Student: The target is a DUF6314 domain-containing protein from Brachybacterium.

Target sequence: MLGTWTLTRTIEDRASGERLHVTGSTELSRREDGRVAWTETGTMVRGDGSRIPVSRELLVEERVEGWMVLFADGREFHSWAPGTQVVHPCGSDVYDGRIDVPGDGSWHVTWHVRGPRKDLSIRSTLS

Starting minibinder: LHVSQADLPDGYIILSQAQIDDEDEDGELRTYAYVLAVNKEGDGKYAVLVFDEDLNLVKESEGYEYEDEISEKYPNQKVKALFV

Computed backbone of the complex, before any changes:
């Protein structure tokens, strides 16, 4: 899965009614320390049509039982376990997600974020 | 407008950033870089750092223990782009 992927992402914010879209690229590259850098860059289009350049960095680290996705500061986010639901509690919010690799040369990441003031559906396609 | 690691105060690690229009002190709309970062070599807390078009740090939020607290407590709904 190393290399550069075209990113498309749709965010449905059911608390506000806003739909957001991101287009850009995702790069998965090996670091000298053996971890994989997972770098996103793109442009978000908000519900009002405004365009916002965005970027994010994650890390992927090999563990005894598989791969772990980390935030850029090394804090654990979730396991890399395609086909399996993963859950990340974050304060009063819960991130409920899944990575799918259907075998057609693409992969997908879906998140549902629920909290006292959040209800987000985030769908990403990497191709 | 892009903020690199070298533009941040020492000890911060960049997690995400977004280029957001906001009002300056005179009410004029300007483009700012909103940066979500953690002060890993300092107090270990998360903050939103705001840079102007010349890459000057013009605003630094208070420190938060968790990044989700920022998305709920930061007074500007524009920071949503940092978390999605």
């Amino acid at each position: 899965m190393l290399g550069t992927w075209t990113l498309t992402r749709t965010i449905e914010d059911r608390a506000s009614g806003e739909r957001l879209h991101v287009t850009g690229s995702t790069e998965l590259s090996r670091r000298e320390d053996g971890r994989v850098a997972w770098t996103e860059t793109g442009t978000m289009v908000r519900g009002d049509g405004s365009r916002i350049p965005v970027s994010r960095e994650l890390l992927v680290e090999e563990r005894v039982e598989g791969w772990m996705v980390l935030f850029a500061d090394g804090r654990e986010f979730h396991s890399w376990a395609p086909g399996t639901q993963v859950v990340h509690p974050c304060g009063s919010d819960v991130y409920d997600g899944r990575i799918d690799v259907p075998g057609d040369g693409s992969w997908h990441v879906t998140w549902h974020v629920r909290g006292p003031r959040k209800d987000l559906s985030i769908r990403s396609t990497l191709s | 407008l892009h903020v690199s690691q070298a533009d941040l105060p020492d000890g911060y690690i960049i997690l995400s950033q977004a280029q957001i229009d906001d009002e300056d002190e005179d009410g004029e709309l300007r483009t700012y870089a909103y940066v979500l970062a953690v002060n890993k070599e300092g107090d270990g807390k998360y903050a939103v750092l705001v840079f102007d078009e010349d890459l000057n740090l013009v605003k630094e939020s208070e420190g938060y223990e968790y990044e989700d607290e920022i998305s709920e407590k930061y007074p500007n709904q524009k920071v949503k782009a940092l978390f999605v």

Tutor: All structures and outcomes here are computed predictions, not measurements.

Student: What happens with Ser16→Asn, Asp68→Glu and Val84→Ile in the binder?

Tutor: Predicted affinity falls sharply. At the start, Ser16 in the binder's first strand rests against target Arg56. Asp68 in the first helix hydrogen-bonds to the backbone of target Ser92, and the terminal Val84 touches target Ile11 and Ile122. The edits are conservative, but the variant cannot be placed reliably, so the cause is unclear. The start remains the working design.

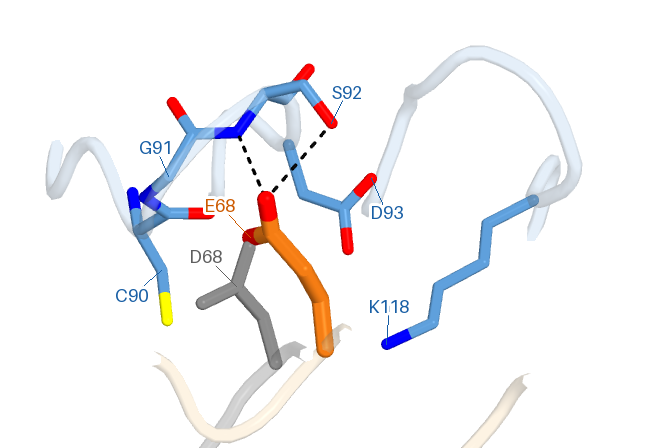
Binder Asp68→Glu near target Ser92 and Asp93, with the old side chain gray, the new one orange and target residues blue. These views use one predicted model apiece and draw its polar contacts as dashes; the text follows the consensus of the predictions, so the two can differ.

Student: What about Gln19→Pro with Lys80→Ser?

Tutor: This comes out far behind in the prediction, with no dependable binding geometry. Binder Gln19 shares a backbone hydrogen bond with target Pro53, while Lys80 in the second helix forms salt bridges with target Asp13 and Glu18. Proline lacks a backbone NH and suits strands poorly, and serine has no charge, so either edit could be responsible.

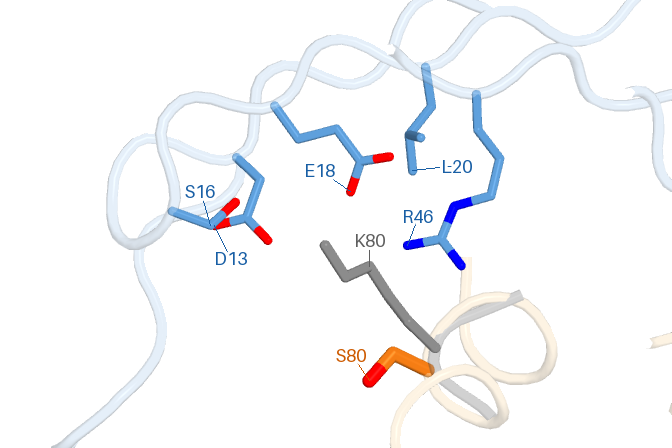
Binder Lys80→Ser, overlaid on the earlier pose, near target Asp13 and Glu18.

Student: And Lys40→Phe with Glu67→Val?

Tutor: The modelled interface deteriorates greatly. Binder Lys40 reaches from a loop to hydrogen-bond with the backbone of target Asp73, and binder Glu67 forms a salt bridge with target Arg75. Hydrophobic side chains can supply neither interaction, which is a plausible explanation, though the new contacts are uncertain.

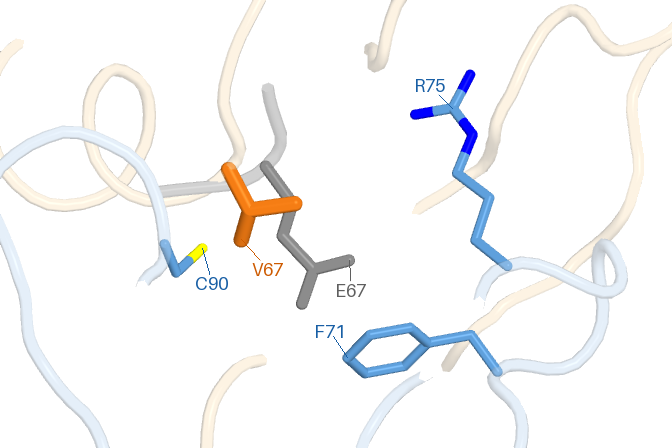
Binder Glu67→Val with target Phe71, Arg75 and Cys90.

Student: How do Ala18→Tyr and Val84→Glu fare?

Tutor: Predicted affinity falls steeply, and no trustworthy pose emerges. Binder Ala18 only grazes target Ile52, Pro53 and Val54, and tyrosine adds considerable bulk to that strand. Glutamate puts a charge where valine meets the target's isoleucines. Crowding or the cost of burying charge might explain the result.

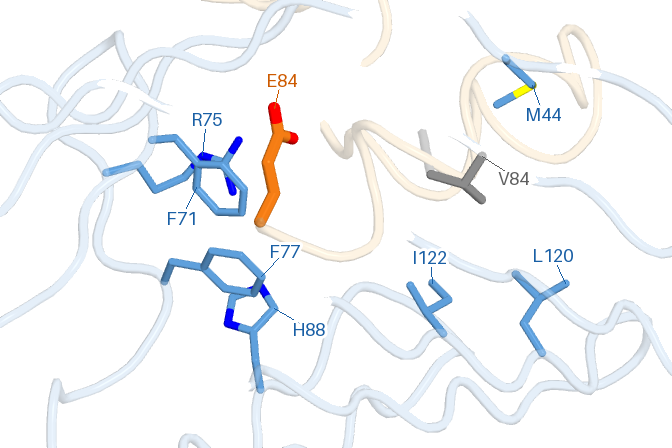
Binder Val84→Glu, overlaid on the earlier pose, with target Met44, Leu120 and Ile122.

Student: What do Asp68→Ser and Glu72→Asp do?

Tutor: The variant comes out ahead in the prediction and becomes the working design. Both original helix residues sit near the negative charge of target Asp93. Ser68 removes one like charge, packs against target Cys90 and Asp93, and hydrogen-bonds to the target backbone at Cys90 instead of Ser92. Its own backbone bonds to target Lys118. Binder Asp72 remains near target Asp93, but gains contact with target Arg117 and a salt bridge to Lys118. Less repulsion and better charge pairing probably help, although their effects cannot be separated.

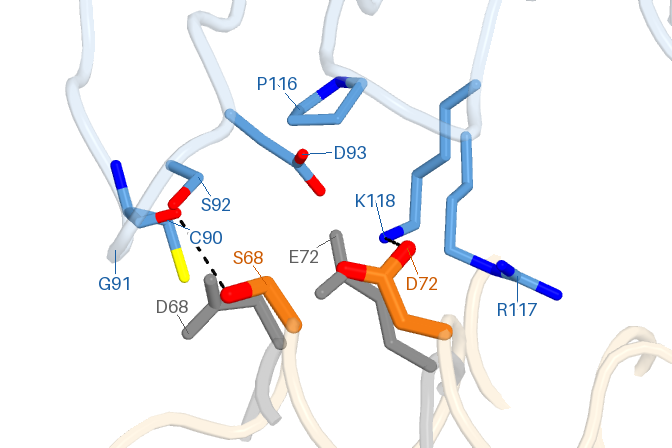
Binder Asp68→Ser and Glu72→Asp with target Cys90, Asp93, Arg117 and Lys118.

Student: From there, what about Gln19→Leu, Asp72→Ser and Gln77→Met?

Tutor: Predicted affinity falls a long way, and the binder's placement becomes uncertain. Serine cannot keep the salt bridge to target Lys118. The other edits put hydrophobic side chains beside target Pro53 and where the binder's loop residue Gln77 leans on target Arg46. Any of these could contribute.

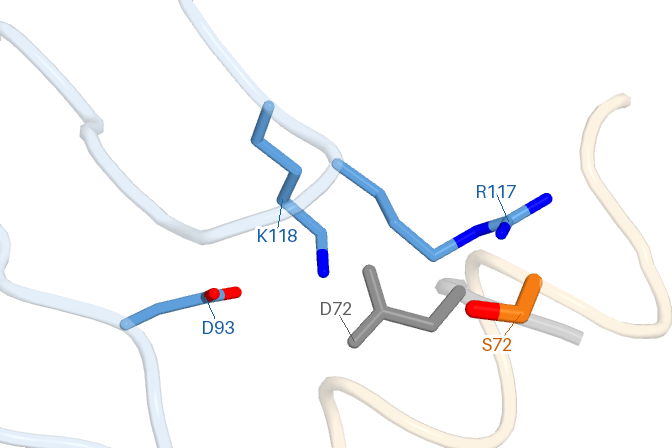
Binder Asp72→Ser, overlaid on the earlier pose, with target Asp93, Arg117 and Lys118.

Student: And Gln19→Tyr, Glu67→Tyr and Ser68→Met?

Tutor: These come out far behind in the prediction. Without a reliable pose, we can only infer why: Tyr67 lacks the charge that pairs with target Arg75, and Met68 lacks the hydroxyl for bonding to target Cys90. The effect of tyrosine beside target Pro53 is unresolved here.

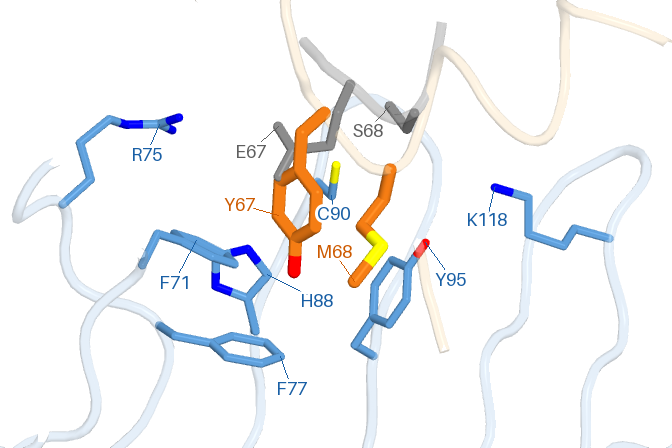
Binder Ser68→Met and Glu67→Tyr with target Arg75, Cys90 and Lys118.

Student: What follows from Gln17→Ala, Asp72→Leu and Lys80→Met?

Tutor: The modelled interface deteriorates severely, leaving no convincing arrangement. Binder Gln17 pairs with target Ser55 through its backbone, which alanine could also do. Suspicion therefore falls more on removing the charges that pair with target Lys118, Asp13 and Glu18.

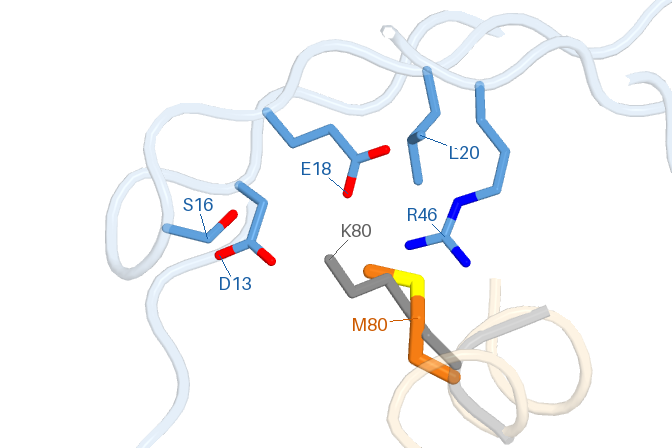
Binder Lys80→Met with target Asp13, Glu18 and Leu20.

Student: How about Gln77→Met with Val84→Lys?

Tutor: Predicted affinity falls heavily, and the new contacts cannot be trusted. Like glutamate earlier, lysine may be a poor partner for target Ile11 and Ile122. But Met77, at the position beside target Arg46, also appears in an earlier losing variant and could share the blame.

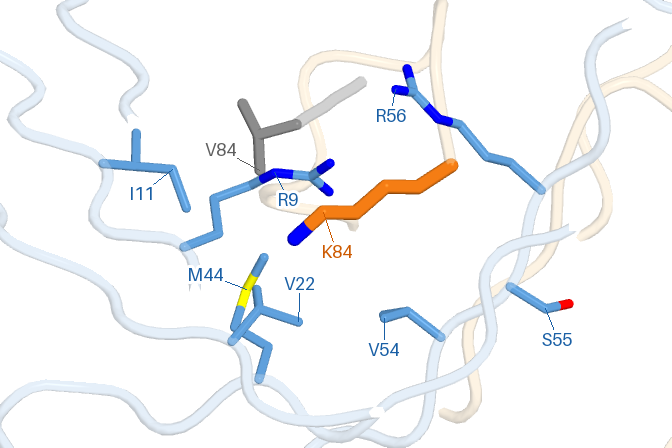
Binder Val84→Lys, overlaid on the earlier pose, with target Arg9, Ile11 and Met44.

Student: What happens with Leu15→Val and Gln19→Tyr?

Tutor: The prediction is about level, so the working design stays. Both strand positions keep their backbone hydrogen bonds, to target Glu57 and Pro53 respectively. Valine loses leucine's packing against target Ala72 and Asp73. Elsewhere, target Arg75 loses binder Tyr46 but gains a bond to the backbone of binder Glu65. Pairing through the backbone may be why this strand tolerates some side-chain variety.

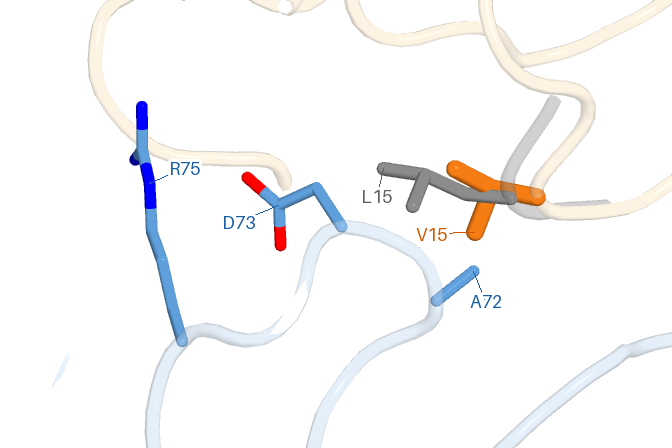
Binder Leu15→Val with target Ala72, Asp73 and Arg75.

Student: And Tyr46→Asp with Glu67→Ser?

Tutor: This pair comes out far behind in the prediction. In the working design, Tyr46 in the third strand hydrogen-bonds to and lies against target Arg75, while binder Glu67 pairs with its charge. Neither replacement keeps a consistent target contact. The binder shifts, and although its Lys80 gains a hydrogen bond to target Ser16, its Lys40 and Asp72 lose their bonds to target Asp73 and Lys118. Holding the arginine may help orient this design.

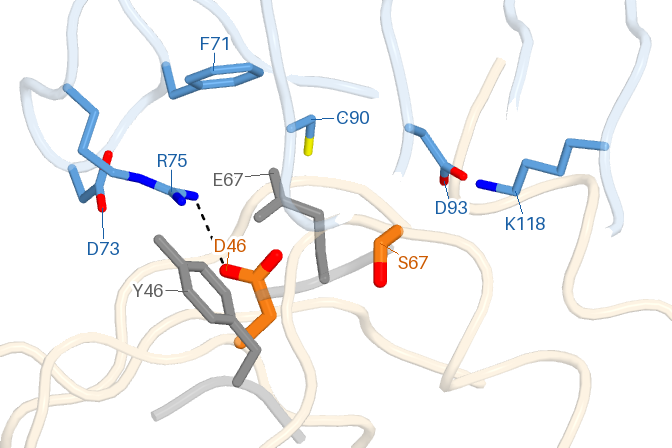
Binder Tyr46→Asp and Glu67→Ser with target Asp73, Arg75 and Cys90.

Student: What do Leu15→Lys and Glu67→Thr give?

Tutor: A large fall in predicted affinity, with no well-defined pose. Lysine brings charge to where leucine touches target Ala72 and Asp73, and threonine gives up the salt bridge to target Arg75. Replacing binder Glu67 repeatedly accompanies large losses, though always alongside other edits.

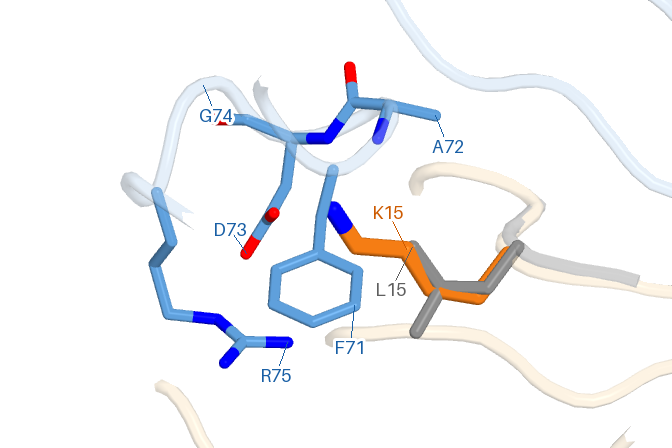
Binder Leu15→Lys, overlaid on the earlier pose, with target Phe71, Ala72 and Asp73.

Student: How about Ile14→Leu, Ser16→Tyr and Ala81→Met?

Tutor: The modelled interface deteriorates. Binder position 14 stays marginal, and Tyr16 touches target Val54 as well as Arg56. However, Ala81 in the second helix sits against target Met44, whereas Met81 finds no stable partner. The binder moves, and its Val84 backbone loses a hydrogen bond to target Arg9. The larger side chains may not fit the earlier arrangement.

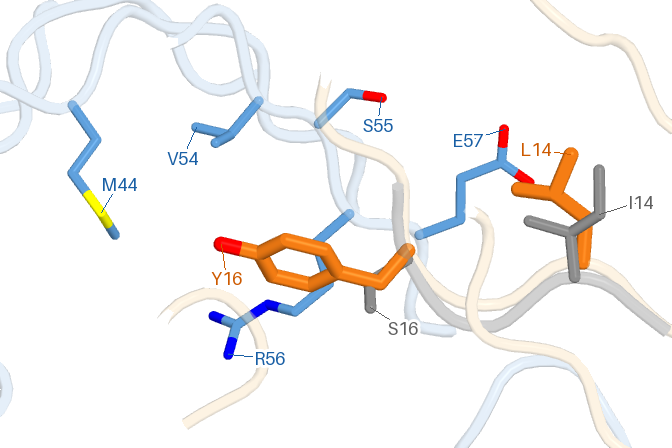
Binder Ser16→Tyr and Ile14→Leu with target Val54, Arg56 and Glu57.

Student: What about Leu15→Tyr, Ser61→Thr and Val84→Leu?

Tutor: Predicted affinity rises, and all three edits enter the working design. Tyr15 keeps leucine's contacts, adding packing against target Phe71 and a hydrogen bond to target Asp73. Leu84 retains target Arg9 and Ile11, and trades Ile122 for target Leu20, Met44 and Leu120, perhaps filling that hydrophobic patch better. Binder loop position 61 has no consistent target contact before or after. The other two edits are likelier contributors, but neither is isolated.

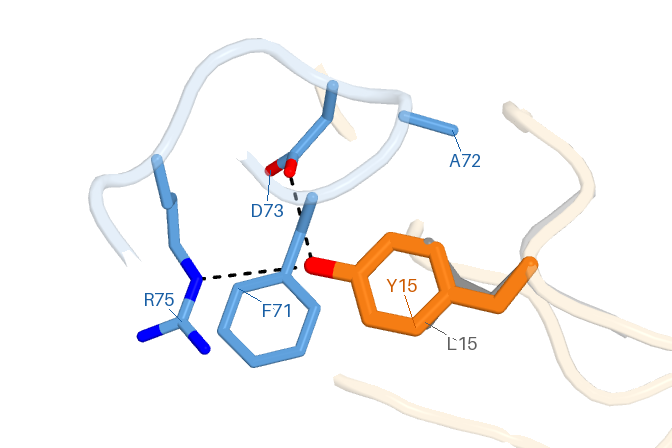
Binder Leu15→Tyr with target Phe71, Ala72 and Asp73.

Student: And Tyr15→Gln with Gln77→Asp?

Tutor: The modelled interface improves, making this the working design. Gln15 keeps the backbone bond to target Glu57 and contact with target Phe71, but loses tyrosine's other interactions. Asp77 keeps only its backbone hydrogen bond to target Arg46. These contacts do not explain the gain. A negative charge near that arginine might help, though no salt bridge appears.

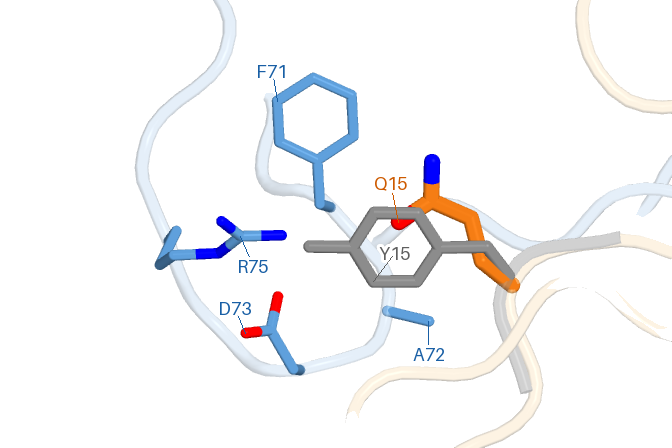
Binder Tyr15→Gln with target Phe71, Ala72 and Asp73.

Student: How do Lys40→Ile and Ser68→Asn fare?

Tutor: They come out behind in the prediction and are not kept. Asn68 preserves serine's contacts and adds a hydrogen bond to target Asp93. Ile40 loses the bond to the backbone of target Asp73 and scarcely reaches that residue, which binder Ile13 also stops touching. Those losses may outweigh the hydrogen bonds gained here and elsewhere.

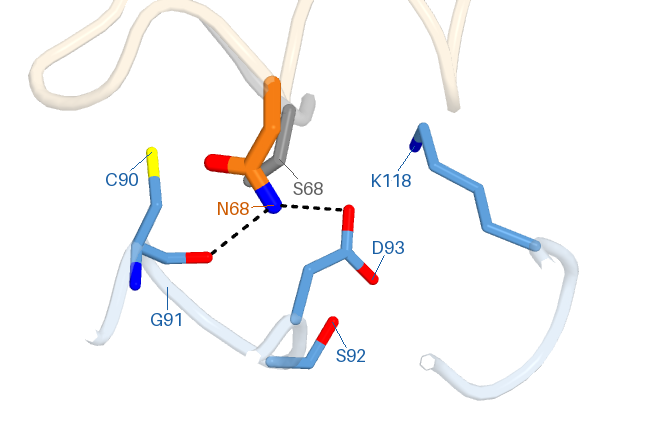
Binder Ser68→Asn with target Cys90, Asp93 and Lys118.

Student: Which design is best overall?

Tutor: The one carrying Leu15→Gln, Ser61→Thr, Asp68→Ser, Glu72→Asp, Gln77→Asp and Val84→Leu. It comes out far ahead of the start in the prediction, with a confidently modelled interface.

Final sequence: LHVSQADLPDGYIIQSQAQIDDEDEDGELRTYAYVLAVNKEGDGKYAVLVFDEDLNLVKETEGYEYESEISDKYPNDKVKALFL

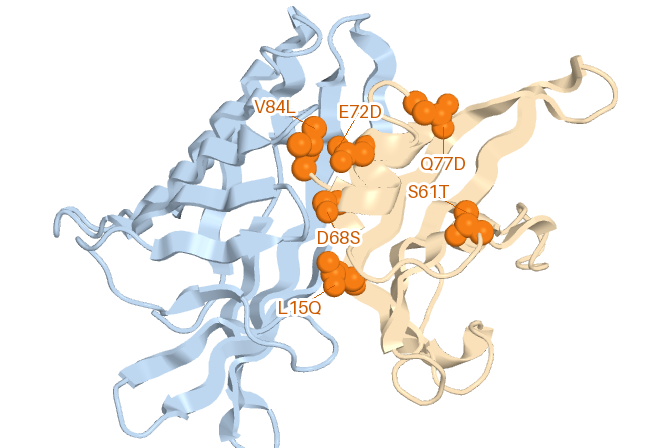
The final complex, with the target pale blue, the binder pale orange and side chains that differ from the start as orange spheres.

Student: So what does this target want from a binder?

Tutor: The predictions favor a strand whose positions 15, 17 and 19 pair through the backbone with target Glu57, Ser55 and Pro53. Around it, they favor complementary charges: binder Lys80 for target Asp13 and Glu18, and binder Asp72 for target Lys118. They also favor hydrogen-bond donors, binder Lys40 and a small, neutral Ser68, for the target backbone at Asp73 and Cys90. On the hydrophobic side, a small binder Ala81 meets target Met44, and binder Leu84 covers target Ile11, Leu20, Met44 and Leu120. Binder Tyr46 and Glu67 seem worth keeping, although their earlier contacts with target Arg75 are not evident in the final model.

Because every variant combines edits, the warnings are inferences. The predictions lean against proline in the pairing strand, charge at binder position 84, added bulk at 16 and 81 together, hydrophobic residues at 40, and removing the charges at 67, 72 or 80.